# Reading a Nanobody Interface, One Substitution at a Time

The surface to picture is a mixed one. Helices, neighbouring strands and connecting loops of the target come together, and greasy and aromatic side chains lie among charged ones. The target is a nuclear transport factor 2 family protein from Bacteroidota, possibly one domain of a longer chain. The binder is a nanobody of 118 residues.

Every structure and every binding outcome described here comes from a prediction model, not from a laboratory measurement.

Target sequence: MVKFACKTTCGNAPKKRFLLEFNKAFAEVVIDFMINSVSDNFEWVLVGDKSIQGKENFKAALETMKAYPSKEMILMNIITHGREAAVQGQLLLNDGSRYSFADIYTFTNAKGTEISRLVSHVIKLE

Starting nanobody sequence: QVQLVESGGGLVQAGGSLRLSCVVSGSISSSQPMGWYRQAPGKQRELVAAINEDGDTYYVDSVKGRFTISKDNAKKTVYLQMNSLKPEDTADYFCNLVIDPLLLRFVWGQGTQVTVSS

Here is the predicted structure of the unmutated complex.
């Protein structure tokens, strides 16, 4: 199982709790939850690498990631405002590689129940 | 630079077997994770099997029990043994070397065609 920690609090903020669950689902590769959390025209931008467009391509990317499981995820900051949010954290894979990430989310509406765009800034650490 | 060359594809009857090989050339200092993918006409490229640097394997459900991925580090070669082949296995097969799995960064081969006739 993935070791999961959150170094921040959601308080009474539903969008922060949703983002916590979304990132946990990413680390555990809970595909059904991930797919149901994004819009039909969802775009995932891996800055400096590629853009993944639509639910079908997003599902294929997640299926590929099942082969490279995570060992630990730490969320450090969750910031929300209107239809936008940012999540900062680190991910340790089973192969020993560690990543720092800062992701910018855009929701389809201010309620924060569906993600339309995710822009990931990911740096591999030593 | 790192290059991957697949071989072993061809025509085979349903129920038959094929062994794919993927030779890695170039400067590689460690045993990198590798995988096999396939792409049928009009479909997306999908994972078939993967093997990590520790030799742990992963298979998609549709090939489990029929396909075996293996690795010869001395020859820098990854294999895919495909048994009990079905027409649904018809595709271009690609091997890859994993540079960065979180960023979906891979080095890809050119592919080898597998056709399974009924």
């Amino acid at each position: 199982m993935v070791k999961f920690a959150c170094k921040t609090t959601c308080g009474n903020a539903p969008k922060k709790r949703f983002l916590l669950e979304f990132n946990k689902a990413f680390a555990e590769v809970v595909i059904d939850f991930m797919i149901n959390s994004v819009s039909d025209n969802f775009e995932w931008v891996l800055v400096g690498d590629k853009s993944i467009q639509g639910k079908e391509n997003f599902k294929a990317a997640l299926e590929t990631m099942k082969a490279y499981p995570s060992k630990e995820m730490i969320l450090m900051n969750i910031i929300t405002h209107g239809r936008e949010a940012a999540v900062q954290g680190q991910l340790l894979l089973n192969d020993g590689s560690r990543y720092s990430f800062a992701d910018i989310y855009t929701f389809t509406n201010a309620k924060g129940t569906e993600i339309s765009r995710l822009v990931s800034h990911v740096i591999k650490l030593e | 630079q790192v290059q991957l060359v697949e071989s072993g594809g061809g025509l085979v009857q349903a129920g038959g077997s094929l062994r794919l090989s993927c030779v890695v050339s170039g400067s590689i200092s460690s045993s990198q994770p590798m995988g096999w993918y396939r792409q049928a006409p009009g479909k997306q490229r999908e994972l078939v099997a993967a093997i990590n640097e520790d030799g742990d394997t992963y298979y998609v459900d549709s090939v489990k029990g029929r396909f075996t991925i293996s690795k010869d580090n001395a020859k820098k070669t990854v294999y895919l043994q495909m048994n009990s082949l079905k027409p649904e296995d018809t595709a271009d097969y690609f091997c890859n070397l994993v540079i960065d799995p979180l960023l979906l960064r891979f080095v890809w081969g050119q592919g080898t065609q597998v056709t399974v006739s009924s």

Numbering simply counts along each chain, so it differs from the usual antibody schemes.

In the starting model, CDR3 does most of the covering. The binder's L102 rests against the target's F26, L91 and Y99, its R105 forms a salt bridge with the target's D49, and its L104 sits by K50, A61, T64 and M65. CDR2 adds Y58, against K66 and A67. The binder's E53 lies near the target's D95, acid facing acid. This design is the first template, and each trial is compared with the template of the moment.

## 1. P101Q/L103F/R105Y

Q: Three CDR3 residues change together: P101 beside the target's Y68, L103 beside V122, and R105 at D49. How does the set fare?

A: Predicted affinity decreases greatly, and the template stays. Q101 touches Y68 and L93, and F103 reaches D49 and V122, with its backbone hydrogen-bonded to K50. Y105, however, has no lasting contact. Tyrosine carries no positive charge to pair with D49, which probably hurts, though the trial cannot separate the three substitutions.

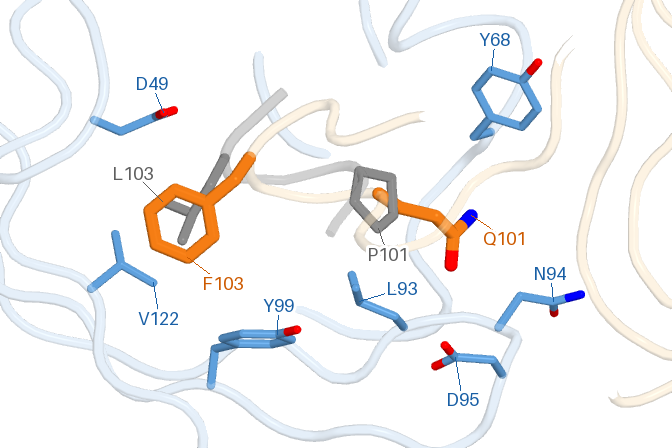
Close-up of L103F and P101Q near the target's Y68, L93 and V122, with the old side chains gray, the new ones orange and the target's residues blue. The close-ups each come from a single predicted structure, whose polar contacts are dashed; only those that persist from model to model count as bonds in the text.

## 2. D100S

Q: D100, in CDR3, both hydrogen-bonds to the target's Y99 and lies against it. What happens when it becomes serine?

A: The modelled interface deteriorates, so the template is unchanged. S100 keeps the hydrogen bond but loses the broader contact with Y99. Serine is smaller than aspartate, and the likely cost is coverage of that ring. Framework residue Y37 also loses its contact with the target's T64.

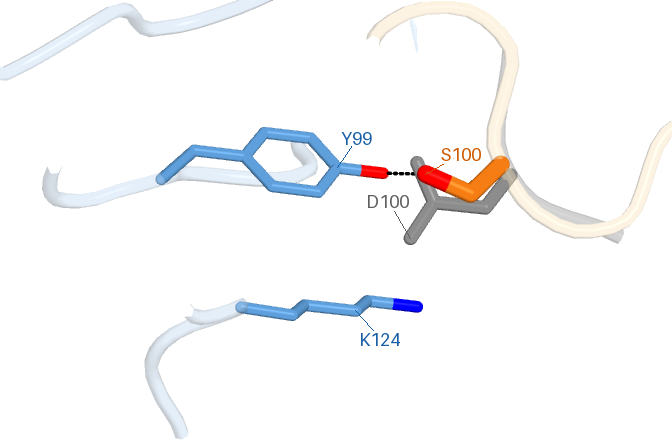
Close-up of D100S, with the target's Y99 and K124.

## 3. Y58R/L102F/R105N

Q: One CDR2 residue and two CDR3 residues change: Y58 by the target's K66 and A67, L102 by F26, L91 and Y99, and R105 at D49. Does the set hold?

A: It is much less likely to bind, by the model, and the template stays. The prediction does not settle on a trustworthy placement, so the new contacts cannot be read. Asparagine is neutral, so losing the charge pairing with D49 is one plausible cost. The share due to each substitution remains unknown.

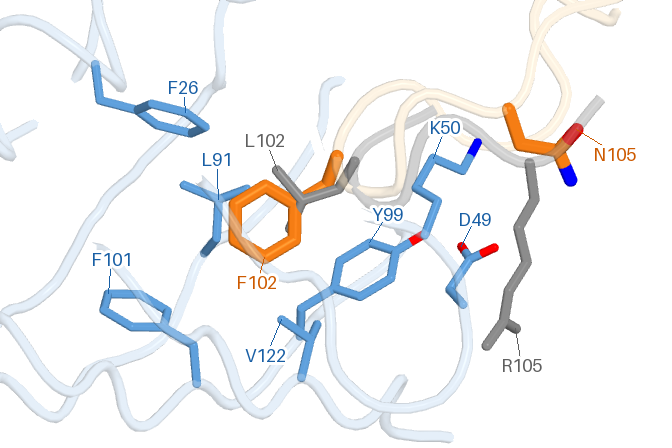
Close-up of L102F and R105N, with the target's F26, D49, L91 and Y99 among the residues drawn.

## 4. N52P

Q: N52, in CDR2, has no lasting contact with the target. What does proline do there?

A: Predicted affinity increases, and this design becomes the new template. P52 now rests against the target's Y68, while the binder's Y37 gains a hydrogen bond to T64. Proline offers a nonpolar ring where asparagine offers a polar amide, which probably suits the aromatic face of Y68 better.

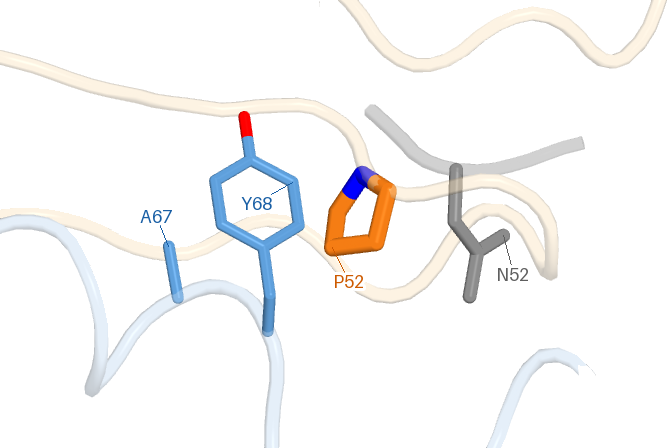
Close-up of N52P, with the target's A67 and Y68.

## 5. P52T

Q: The same CDR2 position changes again, from proline to threonine. Is a small, partly polar side chain enough beside Y68?

A: It is expected to be a weaker binder, and the template keeps P52. T52 loses the contact with Y68 and only grazes the target's A67. Like asparagine before it, threonine lacks proline's nonpolar ring, and that is the likeliest reason.

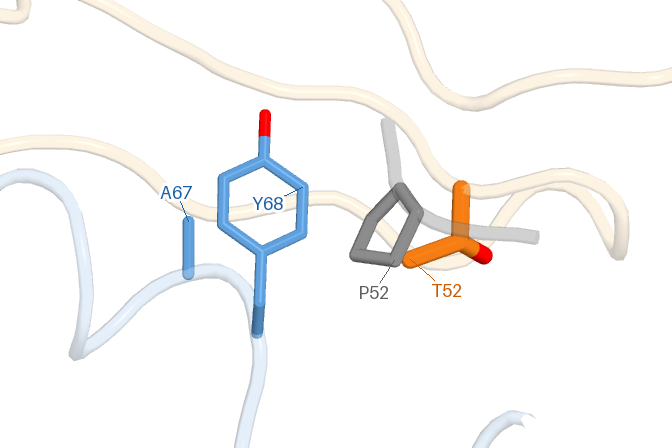
Close-up of P52T, with the target's A67 and Y68.

## 6. P33Y/Y58F/L104I

Q: Now one residue changes in each CDR: P33 near the target's Y68, Y58 near K66 and A67, and L104 among K50, A61, T64 and M65. What is the joint effect?

A: The set is predicted to impair binding severely, so the template stands. Yet many contacts survive: Y33 meets Y68 and D95, F58 still covers K66 and A67, and I104 keeps its backbone hydrogen bond to K50 while reaching W44 and L46. P52, though, loses Y68. These contacts do not account for so large a drop, nor do they show which substitution causes it.

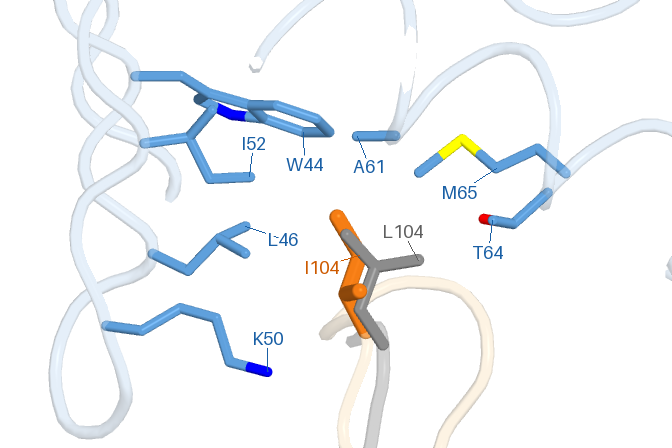
Close-up of L104I, with the target's W44, L46, K50, A61, T64 and M65 among the residues drawn.

## 7. V98M

Q: V98, early in CDR3, lies against the target's Y68. Can a longer greasy side chain take its place?

A: The modelled interface deteriorates sharply, and V98 stays in the template. M98 still touches Y68, so the listed contacts do not explain the loss. Methionine is longer and more flexible than valine, and it may simply fit this spot less well.

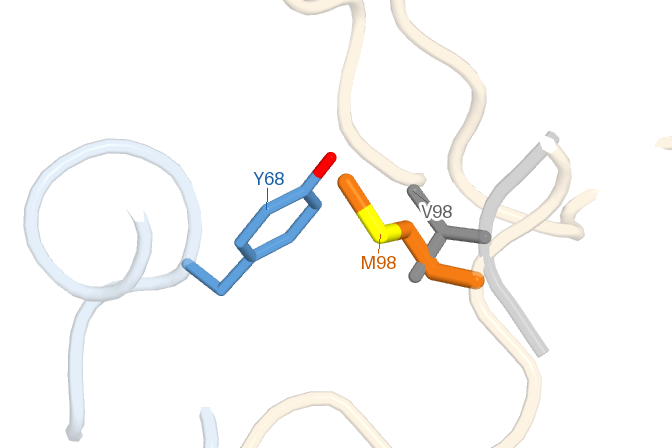
Close-up of V98M, with the target's Y68.

## 8. L102I

Q: L102, in CDR3, touches the target's F26, L91 and Y99. What if it becomes isoleucine, equally greasy but branched differently?

A: This design is more likely to bind, by the model, and it becomes the new template. I102 keeps L91 and Y99, gives up F26 and gains L93. The binder's L104 loses its contact with T64. With size and greasiness unchanged, the difference in shape is the probable source of the gain.

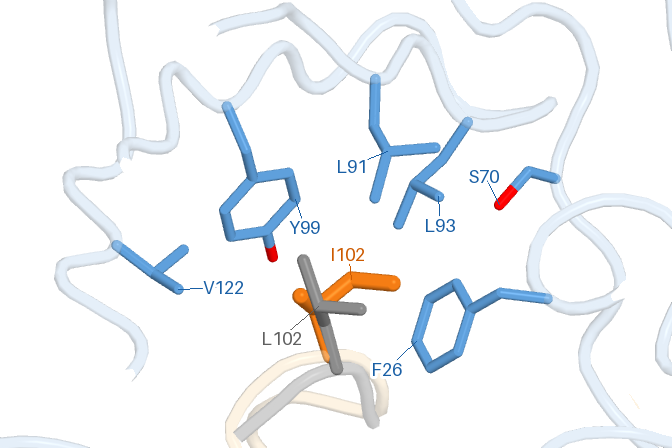
Close-up of L102I, with the target's F26, L91, L93 and Y99 among the residues drawn.

## 9. P33Y/M34L/Y58I

Q: Two CDR1 residues change, P33 beside the target's Y68 and M34 at its margin, along with Y58 of CDR2, which covers K66 and A67. What follows?

A: Predicted affinity falls far below the template's, which is kept. Y33 touches A67 and Y68, but L34 and I58 have no lasting contact, and P52 again loses Y68. L104 gains W44, L46 and I52 without rescuing the result. Isoleucine lacks tyrosine's aromatic ring, a likely handicap at position 58, but the substitutions are not tested apart.

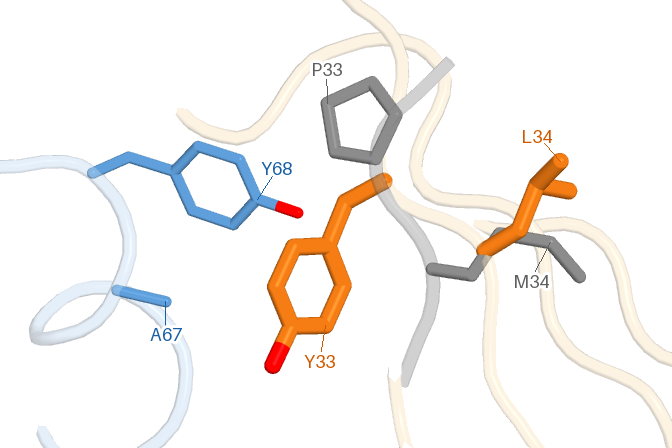
Close-up of P33Y and M34L, with the target's A67 and Y68.

## 10. P33H/E53K/L103R

Q: P33 in CDR1 sits by the target's Y68, E53 in CDR2 faces the acid D95, and L103 in CDR3 lies on V122. What do a histidine, a lysine and an arginine do there?

A: Together they are predicted to improve binding, and the design becomes the new template. H33 keeps Y68 and adds contact and a hydrogen bond with D95. K53 stays beside D95, and R103 stays on V122. Replacing a negative charge with a positive one next to D95 probably helps, but the trial does not show how much each substitution contributes.

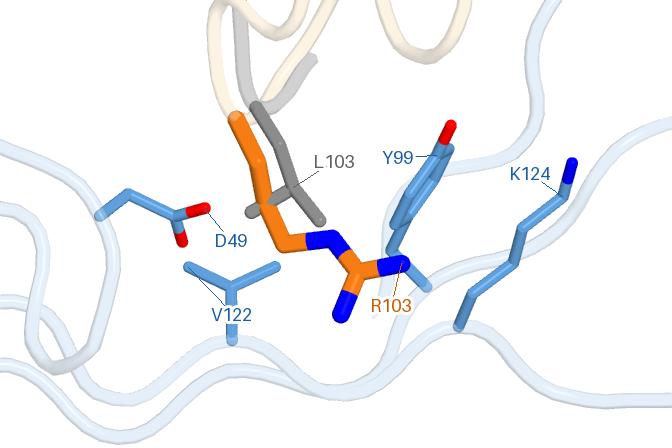
Close-up of L103R, with the target's D49, Y99, V122 and K124.

## 11. S29P

Q: S29, in CDR1, has no lasting contact with the target. Does proline there matter?

A: Predicted affinity is essentially unchanged, so the template stays as it is. P29 has no lasting contact either. A position this detached from the target plausibly has little direct influence on the predicted interface.

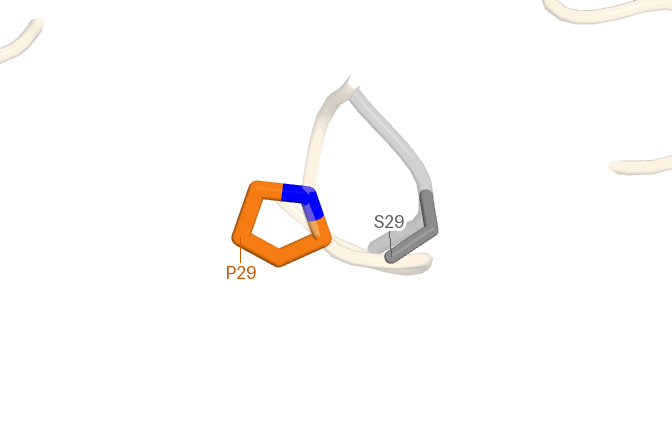
Close-up of S29P, where no target residue is close enough to be drawn.

## 12. G35F/Y58W/P101M

Q: Three larger side chains arrive together: at G35 in CDR1, which touches nothing on the target; at Y58 in CDR2, which hydrogen-bonds to E63 and covers K66 and A67; and at P101 in CDR3, beside Y68. Does added bulk help?

A: The set is expected to be a much weaker binder, and the template is retained. F35 reaches T64 and Y68, and M101 touches T64, M65 and Y68. W58, however, has no lasting contact, H33 loses its hydrogen bond to D95, and K53 and V98 lose their contacts. Crowding is a reasonable suspicion, though no single substitution can be blamed.

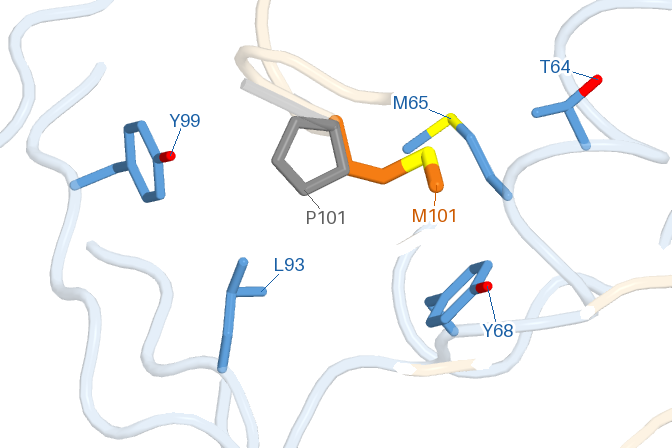
Close-up of P101M, with the target's T64, M65, Y68, L93 and Y99.

## 13. F106Y

Q: F106, at the end of CDR3, lies against the target's T64. What does one added hydroxyl do?

A: Binding is predicted to weaken, and F106 remains in the template. Y106 does hydrogen-bond to T64, but Y37 loses its own hydrogen bond to that residue and Y58 loses the one to E63. The new polar contact probably fails to repay those losses.

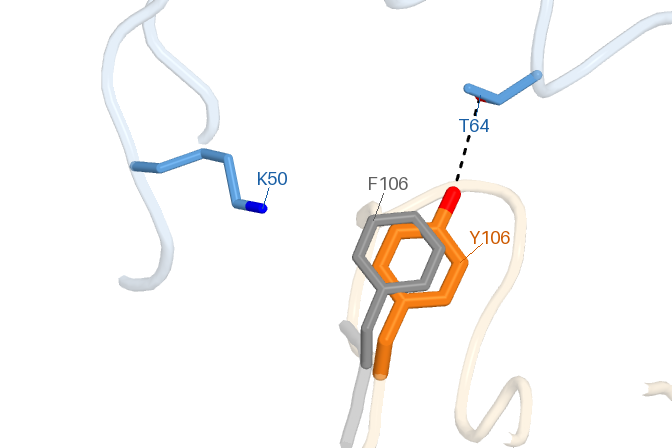
Close-up of F106Y, with the target's K50 and T64.

## 14. I28V

Q: I28, in CDR1, makes no lasting contact. Does trimming it to valine register?

A: There is no clear change in predicted affinity, and the template is kept. V28 is also without a lasting contact. The side chain of the binder's Q44 gains a hydrogen bond to the backbone of the target's E56, but with no visible benefit.

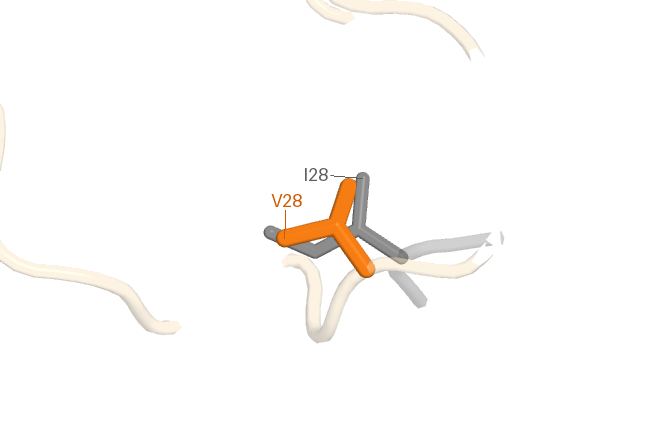
Close-up of I28V, where no target residue is close enough to be drawn.

## 15. A50Y

Q: A50, in CDR2, only brushes the target's A67 and Y68. Is there room for tyrosine?

A: The modelled interface deteriorates greatly, and the template keeps alanine. Y50 touches A60 and E63, but the whole binder shifts. Y37 loses its hydrogen bond to T64, P52 loses Y68 and K53 loses D95. Tyrosine is far larger than alanine, so it probably forces the move.

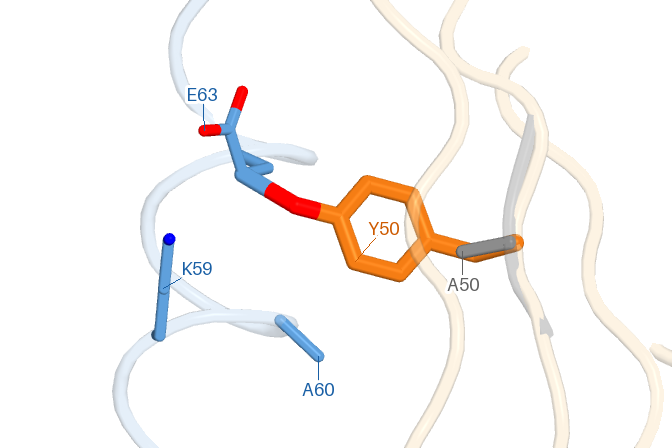
Close-up of A50Y, with the old binder laid onto the new pose and the target's K59, A60 and E63.

## 16. Y58F

Q: Y58, in CDR2, hydrogen-bonds to the target's E63 and covers K66 and A67. What if only its hydroxyl is removed?

A: This variant is less likely to bind, by the model, so Y58 stays in the template. F58 still covers K66 and A67, but the hydrogen bond to E63 is gone. Because this is the only substitution, the missing polar group is the likely cause.

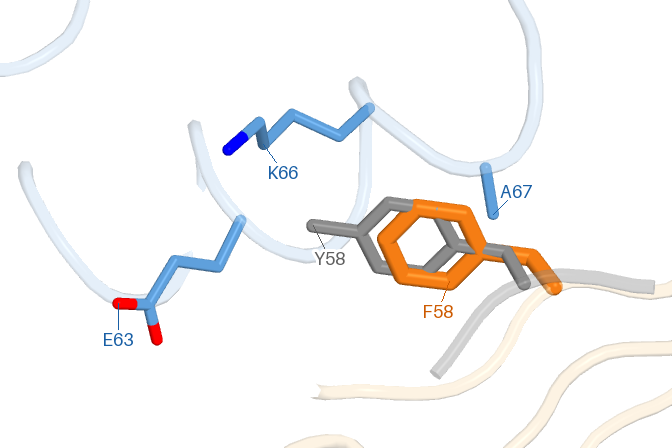
Close-up of Y58F, with the target's E63, K66 and A67.

## 17. I102M

Q: I102, in CDR3, touches the target's L91, L93 and Y99. Does a longer, more flexible side chain do better?

A: Predicted affinity decreases, and the template keeps I102. M102 holds all three contacts and adds F26 and M65, while R103 gains a salt bridge with D49. The contacts alone would suggest a gain, so they do not explain the result. Methionine's flexibility may carry a cost.

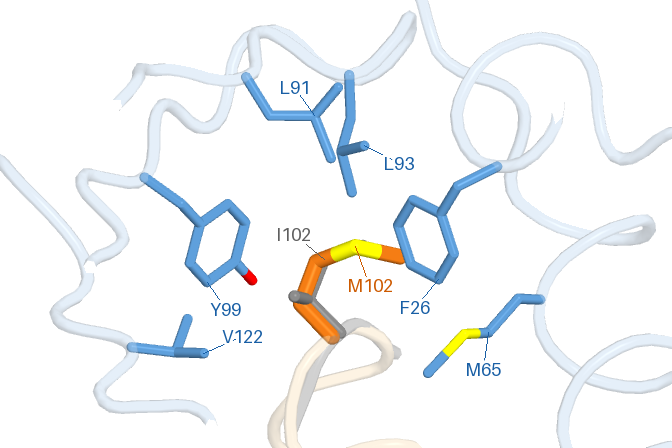
Close-up of I102M, with the target's F26, M65, L91, L93 and Y99 among the residues drawn.

## The best design

The overall best is the template set in trial 10. It carries N52P, L102I, P33H, E53K and L103R, and its predicted affinity is far above the starting design's.

Final nanobody sequence: QVQLVESGGGLVQAGGSLRLSCVVSGSISSSQHMGWYRQAPGKQRELVAAIPKDGDTYYVDSVKGRFTISKDNAKKTVYLQMNSLKPEDTADYFCNLVIDPIRLRFVWGQGTQVTVSS

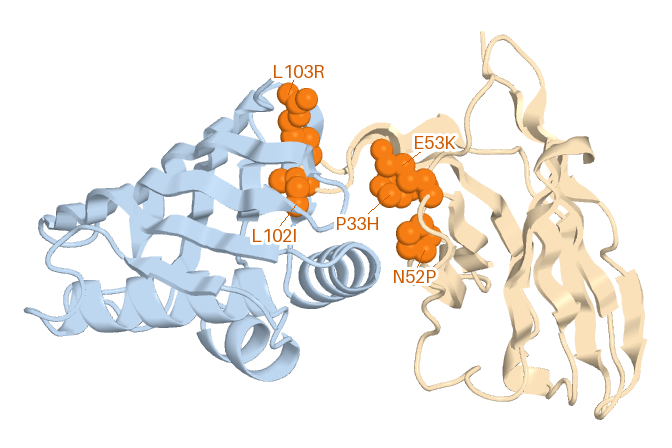
The whole final complex, with the target pale blue, the binder pale orange and the side chains that differ from the start shown as orange spheres.

## What this target wants from a binder

The predictions favor a CDR3 with a compact, greasy core. At 102, isoleucine does better than leucine or methionine beside L91, L93 and Y99. At 98, valine does better than methionine against Y68. F106 is preferred to tyrosine, and D100 to serine beside Y99.

In CDR2, they favor proline at 52 against Y68, small alanine at 50, and tyrosine at 58, where both ring and hydroxyl appear useful.

Charge also deserves attention. Keeping R105 opposite D49 looks sensible, since both sets that remove it fare far worse, though other substitutions accompany it each time. Near D95, H33 and K53 belong to a successful set that also includes R103, so their separate value is unproven. Sets that change P101 or L104 do badly, which is a reason for caution, not proof.

What to avoid, by these predictions, is bulk at position 50, loss of the hydroxyl at 58, and the assumption that more contacts mean a better predicted affinity. Positions 28 and 29 appear tolerant of the small changes tried.